The target is the bacterial large ribosomal subunit protein bL21.

Target sequence: MFAVIKTGGKQYRVAPDEVVTVGKIEAEAGQSVTLPVLMLGGDNPKAGAPLVDGASVTVEVVKHTRGDKVIAFKKRRRQNSRRKIGHRQDFTVVRVTSITGA

Starting minibinder: DEPLRRMPPEELSPDQLMDLMIAAYVEFAEYVGAGGSDLALKRRYFRRFLRYRREFRKNNPSKGVEFLYNFFLKYLQ

Folding the sequences together gives this model.
Amino acid sequence: MFAVIKTGGKQYRVAPDEVVTVGKIEAEAGQSVTLPVLMLGGDNPKAGAPLVDGASVTVEVVKHTRGDKVIAFKKRRRQNSRRKIGHRQDFTVVRVTSITGA
Amino acid sequence: DEPLRRMPPEELSPDQLMDLMIAAYVEFAEYVGAGGSDLALKRRYFRRFLRYRREFRKNNPSKGVEFLYNFFLKYLQ
């Protein structure tokens, strides 16, 4: 069984007990957050238009982190003196504690 | 950006194909859920879904996202 959730303008395919890194969520570590469900997969699948009414995914915030995504690999290293390439993004690591179907 | 959308479908993994099929569905579902009715735009989302579905079905008989095909048909009127 899996769900597709939407948070931070992106969608994520998640399963029970999975640890997933998502865009920043405004909640403290240890808090639980309920996220809207776009679809449920598995044996009895459902698709929303866009949300599946009555379905939700509960996640627990594990920690907040920043991505080190943007040291551009081998791009003009000798001419890119002190400049870091790209912007750091804030992320939240969550654990999926439950998926509730409609 | 979505660099996977620039790759030939034949070079994508089953998980990547599945994620792209889901992404097309999500964009379509949000458009029709907001009251969108432009048939050309609806068909464009469906065409993107079908592009990945054709490749996915060649090597992956799984039915995990096949039900989405009927969702598109329901809302393409």

All structures and binding outcomes here come from computation, and none has been measured.

## Variant 1: positions 3, 64 and 67

The starting binder, the first reference, receives three substitutions: Pro3 to Arg, Gly64 to Ala and Phe67 to Val. Pro3 and Gly64 have no stable target contacts, while Phe67, in helix 4, rests against target Met39, Pro45, Lys46 and Ala47. According to the prediction, the set makes the binder better at holding the target, and it becomes the reference.

Val67 keeps only target Pro45 and Lys46, and binder Met18 loses target Phe2, but binder Ala64 and Lys63 now reach target Pro45. Arg3 makes no lasting contact. Helix 4 may sit more snugly against this loop, though no single substitution can be credited.

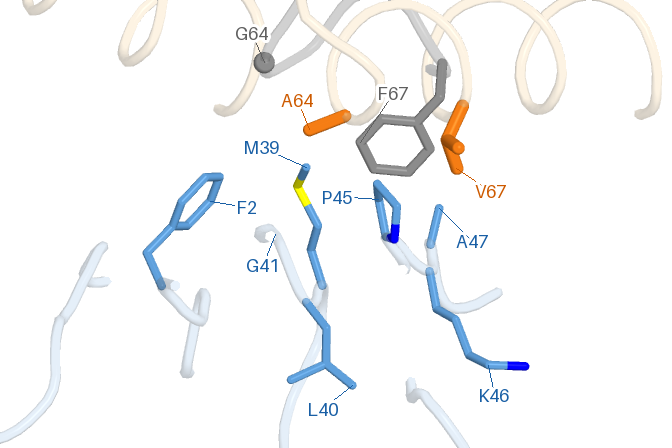
Phe67 to Val and Gly64 to Ala near target Met39, Pro45, Lys46 and Ala47, with old side chains gray, new ones orange and target residues blue. Only one of the repeated predictions is pictured each time, with dashes for its possible hydrogen bonds; the text goes by what most predictions agree on, which may be fewer bonds.

## Variant 2: positions 71 and 75

Phe71 to Trp and Tyr75 to His alter helix 4, where Phe71 covers target Ala47, Gly48 and Ala49, and Tyr75 meets target Ala49. If you make both substitutions, predicted binding goes down.

Trp71 hydrogen-bonds to the target's Gly48 backbone but loses Ala49, which His75 only grazes. Binder Ala64 gains target Phe2, while binder Ile22 and Ala29 lose target Met39 and Pro50, respectively. The hydrogen bond apparently does not repay the lost nonpolar contact.

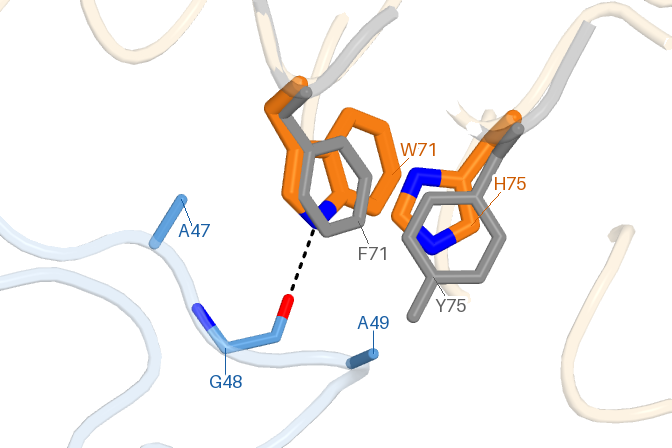
Phe71 to Trp and Tyr75 to His beside target Ala47, Gly48 and Ala49.

## Variant 3: positions 23, 29 and 68

The substitutions are Ala23 to Gly, Ala29 to Gln and Leu68 to Arg. The old residues respectively brush target Gln11, sit against Pro50 and contact Met39. Judged against the reference, the set confers greatly diminished predicted binding.

No reliable bound arrangement emerges. Larger polar side chains plausibly suit neither nonpolar site, and glycine may weaken helix 2.

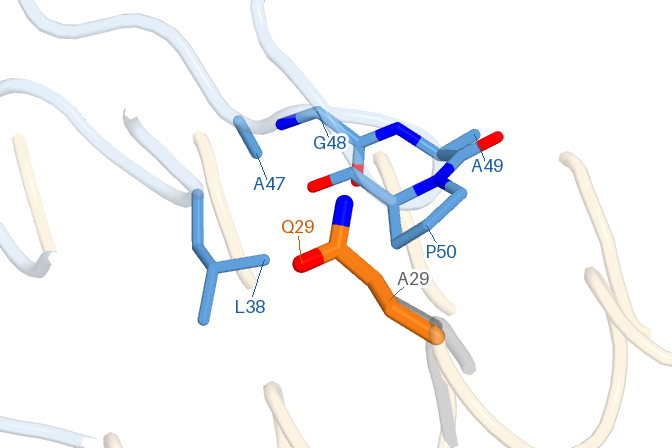
Ala29 to Gln, overlaid on the reference pose near target Leu38, Ala49 and Pro50.

## Variant 4: positions 23, 30 and 68

Ala23 to Lys, Glu30 to Arg and Leu68 to Gln replace a light touch on target Gln11, a salt bridge to target Lys6 and a contact with target Met39. Glu30 also lies against target Pro50. Set against the reference, this variant is predicted to be a much weaker binder.

Its placement is uncertain. Arg30 would bring like charge toward target Lys6, and Gln68 would offer target Met39 a polar partner; either could contribute.

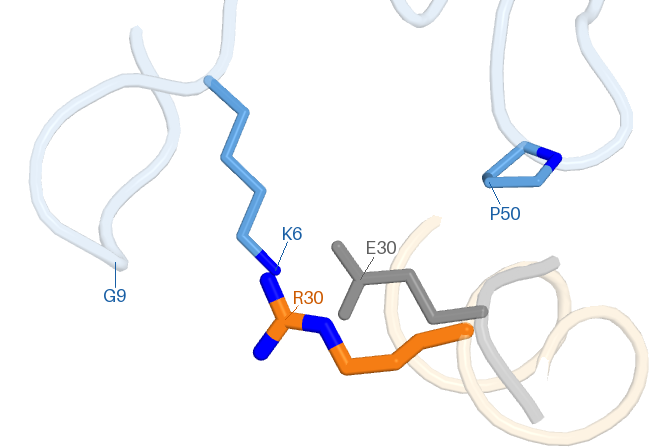
Glu30 to Arg, overlaid on the reference pose near target Lys6 and Pro50.

## Variant 5: positions 15, 30 and 64

This variant combines Asp15 to His, Glu30 to Ser and Ala64 to Met. The two acids pair with target Arg13 and Lys6, respectively, and Ala64 touches target Pro45. The prediction flags it as probably far looser than the reference.

The complex cannot be modelled with confidence. Removing salt bridges at both ends of helix 2 is a likely cause, although Met64 might also crowd the target.

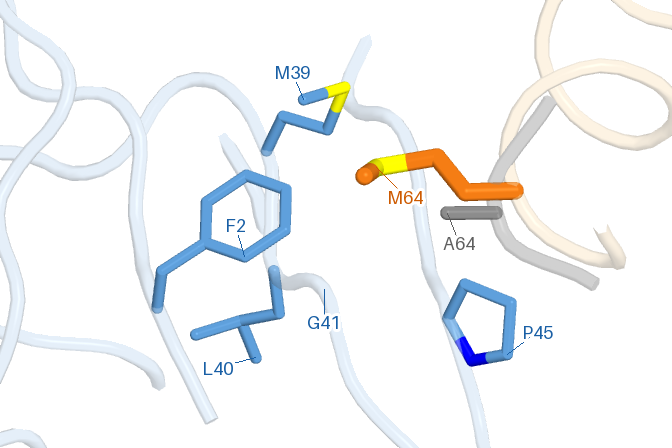
Ala64 to Met near target Phe2, Met39 and Pro45.

## Variant 6: position 25

Tyr25 to Ser changes a helix 2 residue that hydrogen-bonds to the backbone of target Leu38 and Gly48 and leans on Ala47. Predicted engagement of the target wanes sharply.

No dependable pose remains. This substitution stands alone, so the loss belongs to position 25. Serine keeps a hydroxyl but probably cannot reach those backbone groups or fill the ring's space.

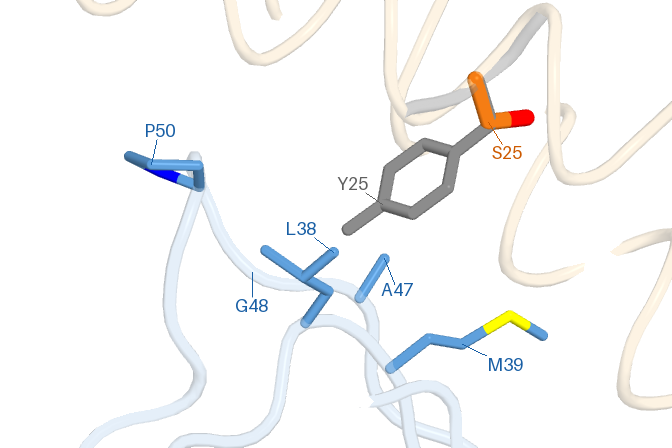
Tyr25 to Ser, overlaid on the reference pose near target Leu38, Ala47 and Gly48.

## Variant 7: positions 64 and 75

Ala64 to Gly and Tyr75 to Met change residues touching target Pro45 and Ala49, respectively. According to the prediction, the pair makes the binder much worse at holding the target.

Gly64 only skims target Met39 and Pro45, and Met75 has no lasting partner. Helix 4 seems to lose its grip at two points, and glycine may also make it less stable.

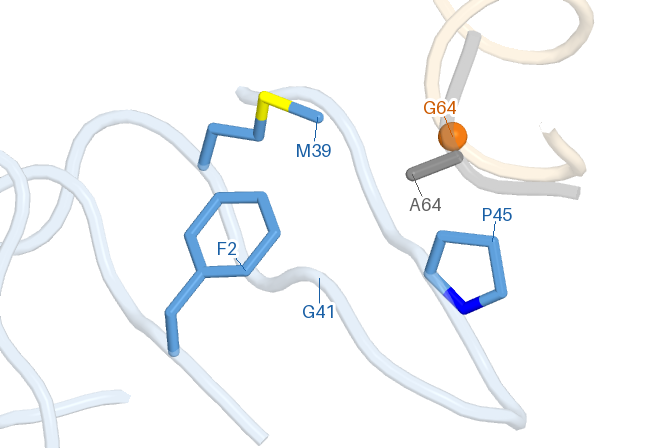
Ala64 to Gly near target Met39 and Pro45.

## Variant 8: positions 18, 63 and 68

Met18 to Leu, Lys63 to Phe and Leu68 to Met alter contacts with target Arg13, Pro45 and Met39, respectively. If you make all three, modelled binding drops steeply.

Each new residue keeps its predecessor's partner, and binder Ala64 and Val67 gain target Phe2 and Ala47. However, binder Ile22 loses target Met39, and binder Phe71 loses target Ala47 and Gly48. Even nonpolar replacements seem able to shift the fit of their neighbors.

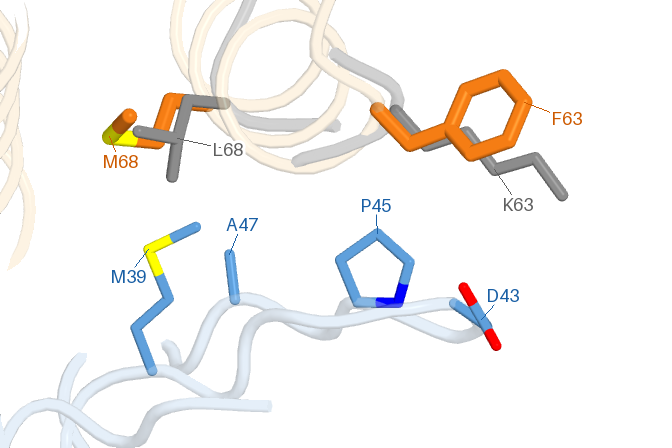
Lys63 to Phe and Leu68 to Met near target Met39, Pro45 and Ala47.

## Variant 9: position 43

Arg43 to Met changes a helix 3 residue with no stable target contact. Judged against the reference, it confers essentially no change in predicted binding and is not kept.

Met43 is equally uninvolved, which probably explains the tolerance.

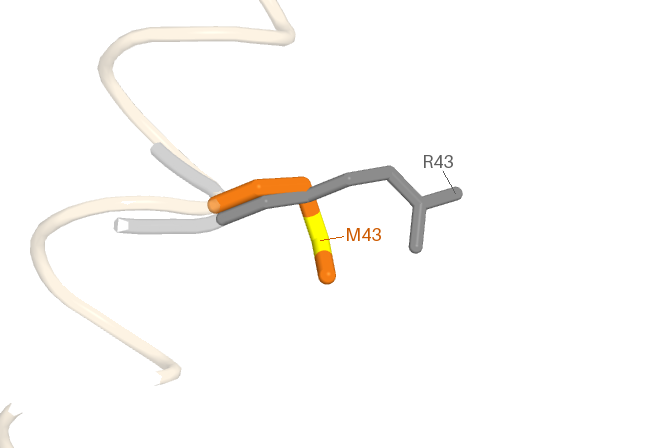
Arg43 to Met, with no target residue close enough to show.

## Variant 10: positions 15, 29 and 30

Asp15 to Gln, Ala29 to Phe and Glu30 to Val replace the salt bridges to target Arg13 and Lys6 and the small residue against target Pro50. Set against the reference, this variant is a far weaker predicted binder.

It finds no credible docking position. As in variant 5, both acids are gone, and the Phe29 ring may also be too large for its site.

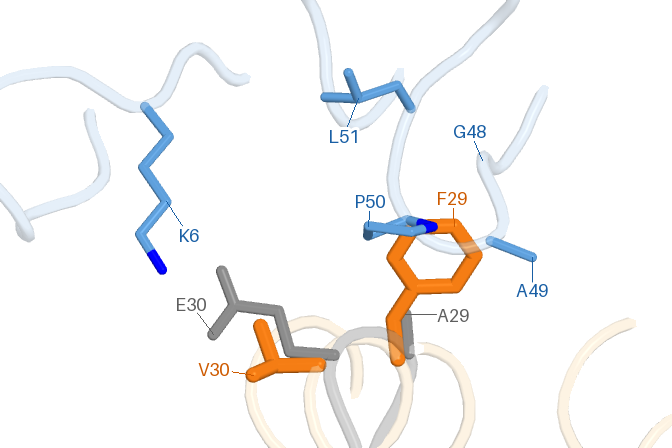
Ala29 to Phe and Glu30 to Val, overlaid on the reference pose near target Lys6 and Pro50.

## Variant 11: position 11

Glu11 to Ser falls in a binder loop, at a residue without a steady target partner. The prediction flags it as probably indistinguishable from the reference, which stays.

Ser11 has no partner either, so this particular acid appears dispensable.

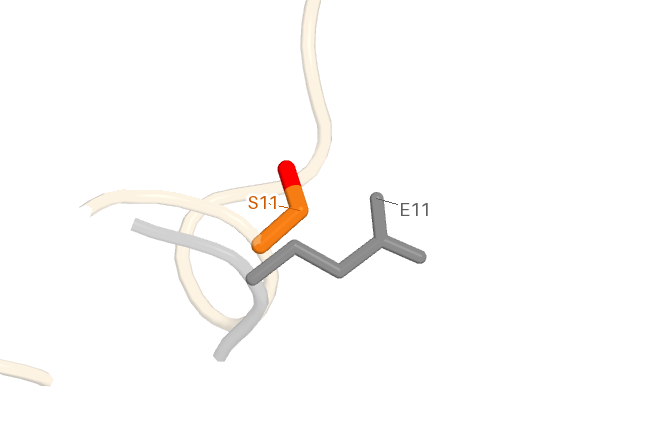
Glu11 to Ser, with no target residue nearby.

## Variant 12: positions 59 and 61

Asn59 to Asp, in helix 3, accompanies Pro61 to Ser, in the following loop. Neither old residue holds the target. Predicted engagement intensifies, and this variant becomes the reference.

Neither new residue holds the target either, so contacts do not explain the gain. An effect on the turn into helix 4 is possible.

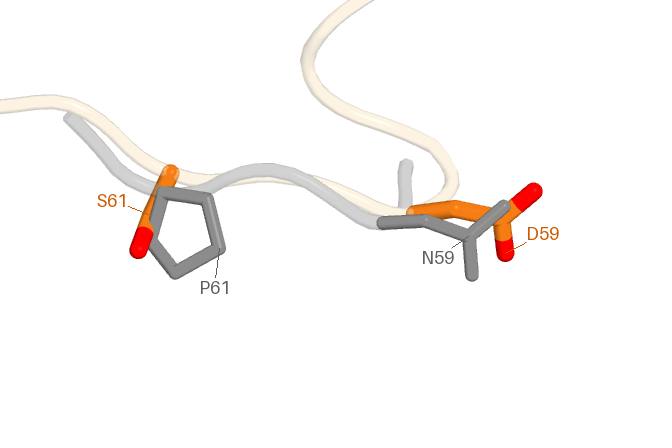
Asn59 to Asp and Pro61 to Ser, with no target residue within view.

## Variant 13: positions 63 and 68

Lys63 to Arg and Leu68 to Glu change the residues against target Pro45 and Met39. According to the prediction, they make the binder far worse at holding the target.

The binding mode is unresolved. Arginine preserves the charge at 63, so the likelier cause is a carboxylate facing the target's nonpolar Met39.

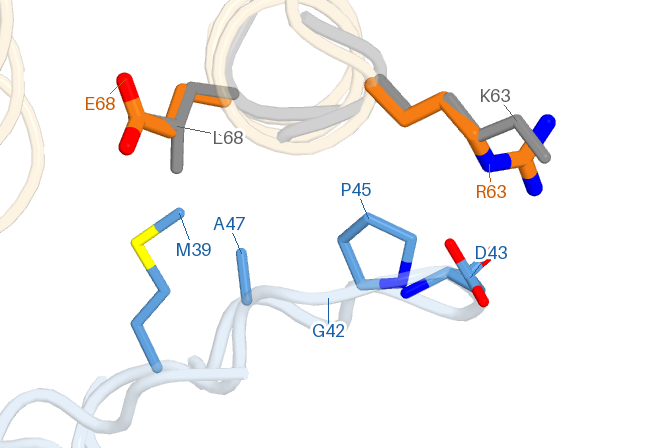
Lys63 to Arg and Leu68 to Glu, overlaid on the reference pose near target Met39 and Pro45.

## Variant 14: positions 18, 30 and 71

Met18 to Gln, Glu30 to Asp and Phe71 to Trp alter residues that respectively contact target Arg13, Lys6 with Pro50, and Ala47 through Ala49. If you make these substitutions, predicted binding falls a long way.

Gln18 hydrogen-bonds to target Arg13, and Asp30 keeps the salt bridge but loses target Pro50. Trp71 touches target Ala47 and Ala49 and bonds to the Gly48 backbone. Binder Tyr25 gains packing with target Leu38, while binder Ile22 loses target Phe2 and Met39. Again, added hydrogen bonds seem a poor exchange for nonpolar fit.

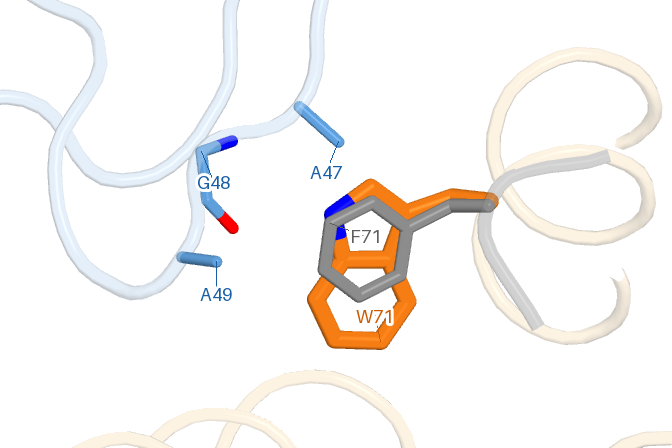
Phe71 to Trp beside target Ala47, Gly48 and Ala49.

## Variant 15: position 33

Gly33 to Ile adds a branched side chain where helix 2 just grazes target Ala49 and Pro50. Judged against the reference, it confers diminished predicted binding.

Ile33 contacts both, but binder Ala29, Phe71 and Tyr75 lose target Pro50, Gly48 and Ala49, respectively. Its bulk probably props the loop away from the binder.

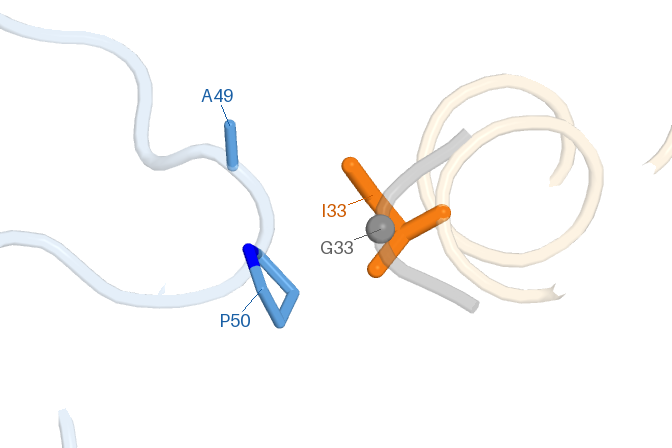
Gly33 to Ile beside target Ala49 and Pro50.

## Variant 16: positions 22, 63 and 71

Ile22 to Tyr comes with Lys63 to Gln and Phe71 to Trp. Ile22 nestles among target Phe2, Val4 and Met39, Lys63 meets target Pro45, and Phe71 covers target Ala47 through Ala49. Set against the reference, the variant is a much weaker binder in the model.

No trustworthy complex results. Tyr22 may overfill its hydrophobic site, though Trp71 also appears in two other weakened variants.

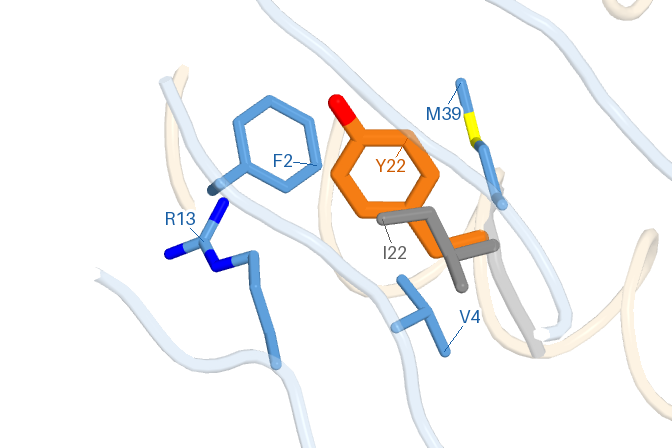
Ile22 to Tyr near target Phe2, Val4 and Met39.

## Variant 17: position 33

Gly33 to Ala adds a methyl group where glycine lightly touches target Ala49 and Pro50. The prediction flags it as probably tighter than the reference, and it is kept.

Ala33 settles against target Pro50. Binder Tyr75 loses target Ala49, but Ala29 and Phe71 keep the contacts they lose with isoleucine. A methyl seems to fill the gap without crowding, and it may also steady the helix.

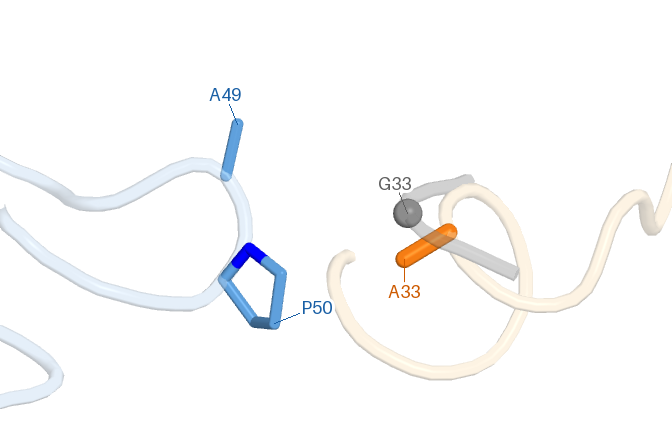
Gly33 to Ala beside target Ala49 and Pro50.

## What the predictions favor

The best design is variant 17, carrying Pro3 to Arg, Gly33 to Ala, Asn59 to Asp, Pro61 to Ser, Gly64 to Ala and Phe67 to Val. Its interface is confidently modelled, and its predicted binding is far better than the starting binder's.

Final sequence: DERLRRMPPEELSPDQLMDLMIAAYVEFAEYVAAGGSDLALKRRYFRRFLRYRREFRKDNSSKAVEVLYNFFLKYLQ

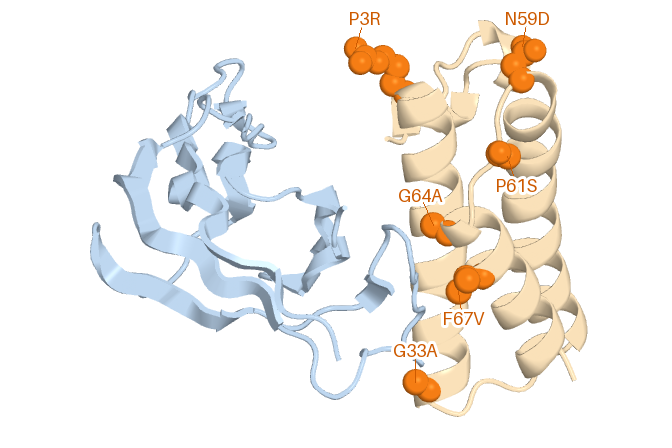
The final complex, with the target pale blue, the binder pale orange and side chains that differ from the start as orange spheres.

On binder helix 2, the predictions favor Tyr25, whose ring and hydroxyl span target Leu38, Ala47 and Gly48. Aliphatic Ile22 fits target Phe2, Val4 and Met39, and Val26 meets target Gln11 and Leu38. Small alanines at 29 and 33 suit target Pro50. Acids flank this nonpolar center, with Asp15 and Asp19 paired to target Arg13, which binder Met18 also touches, and Glu30 paired to target Lys6.

On helix 4, they favor compact Ala64 and Val67, with Lys63, around target Pro45, along with Leu68 against target Met39 and Phe71 across target Ala47 through Ala49.

The predictions most directly disfavor serine at 25 and isoleucine at 33. On evidence from combined substitutions only, they also argue against removing the interface acids, enlarging positions 22 or 29, placing polar groups at 68, or trading nonpolar fit for hydrogen bonds, as with Trp71.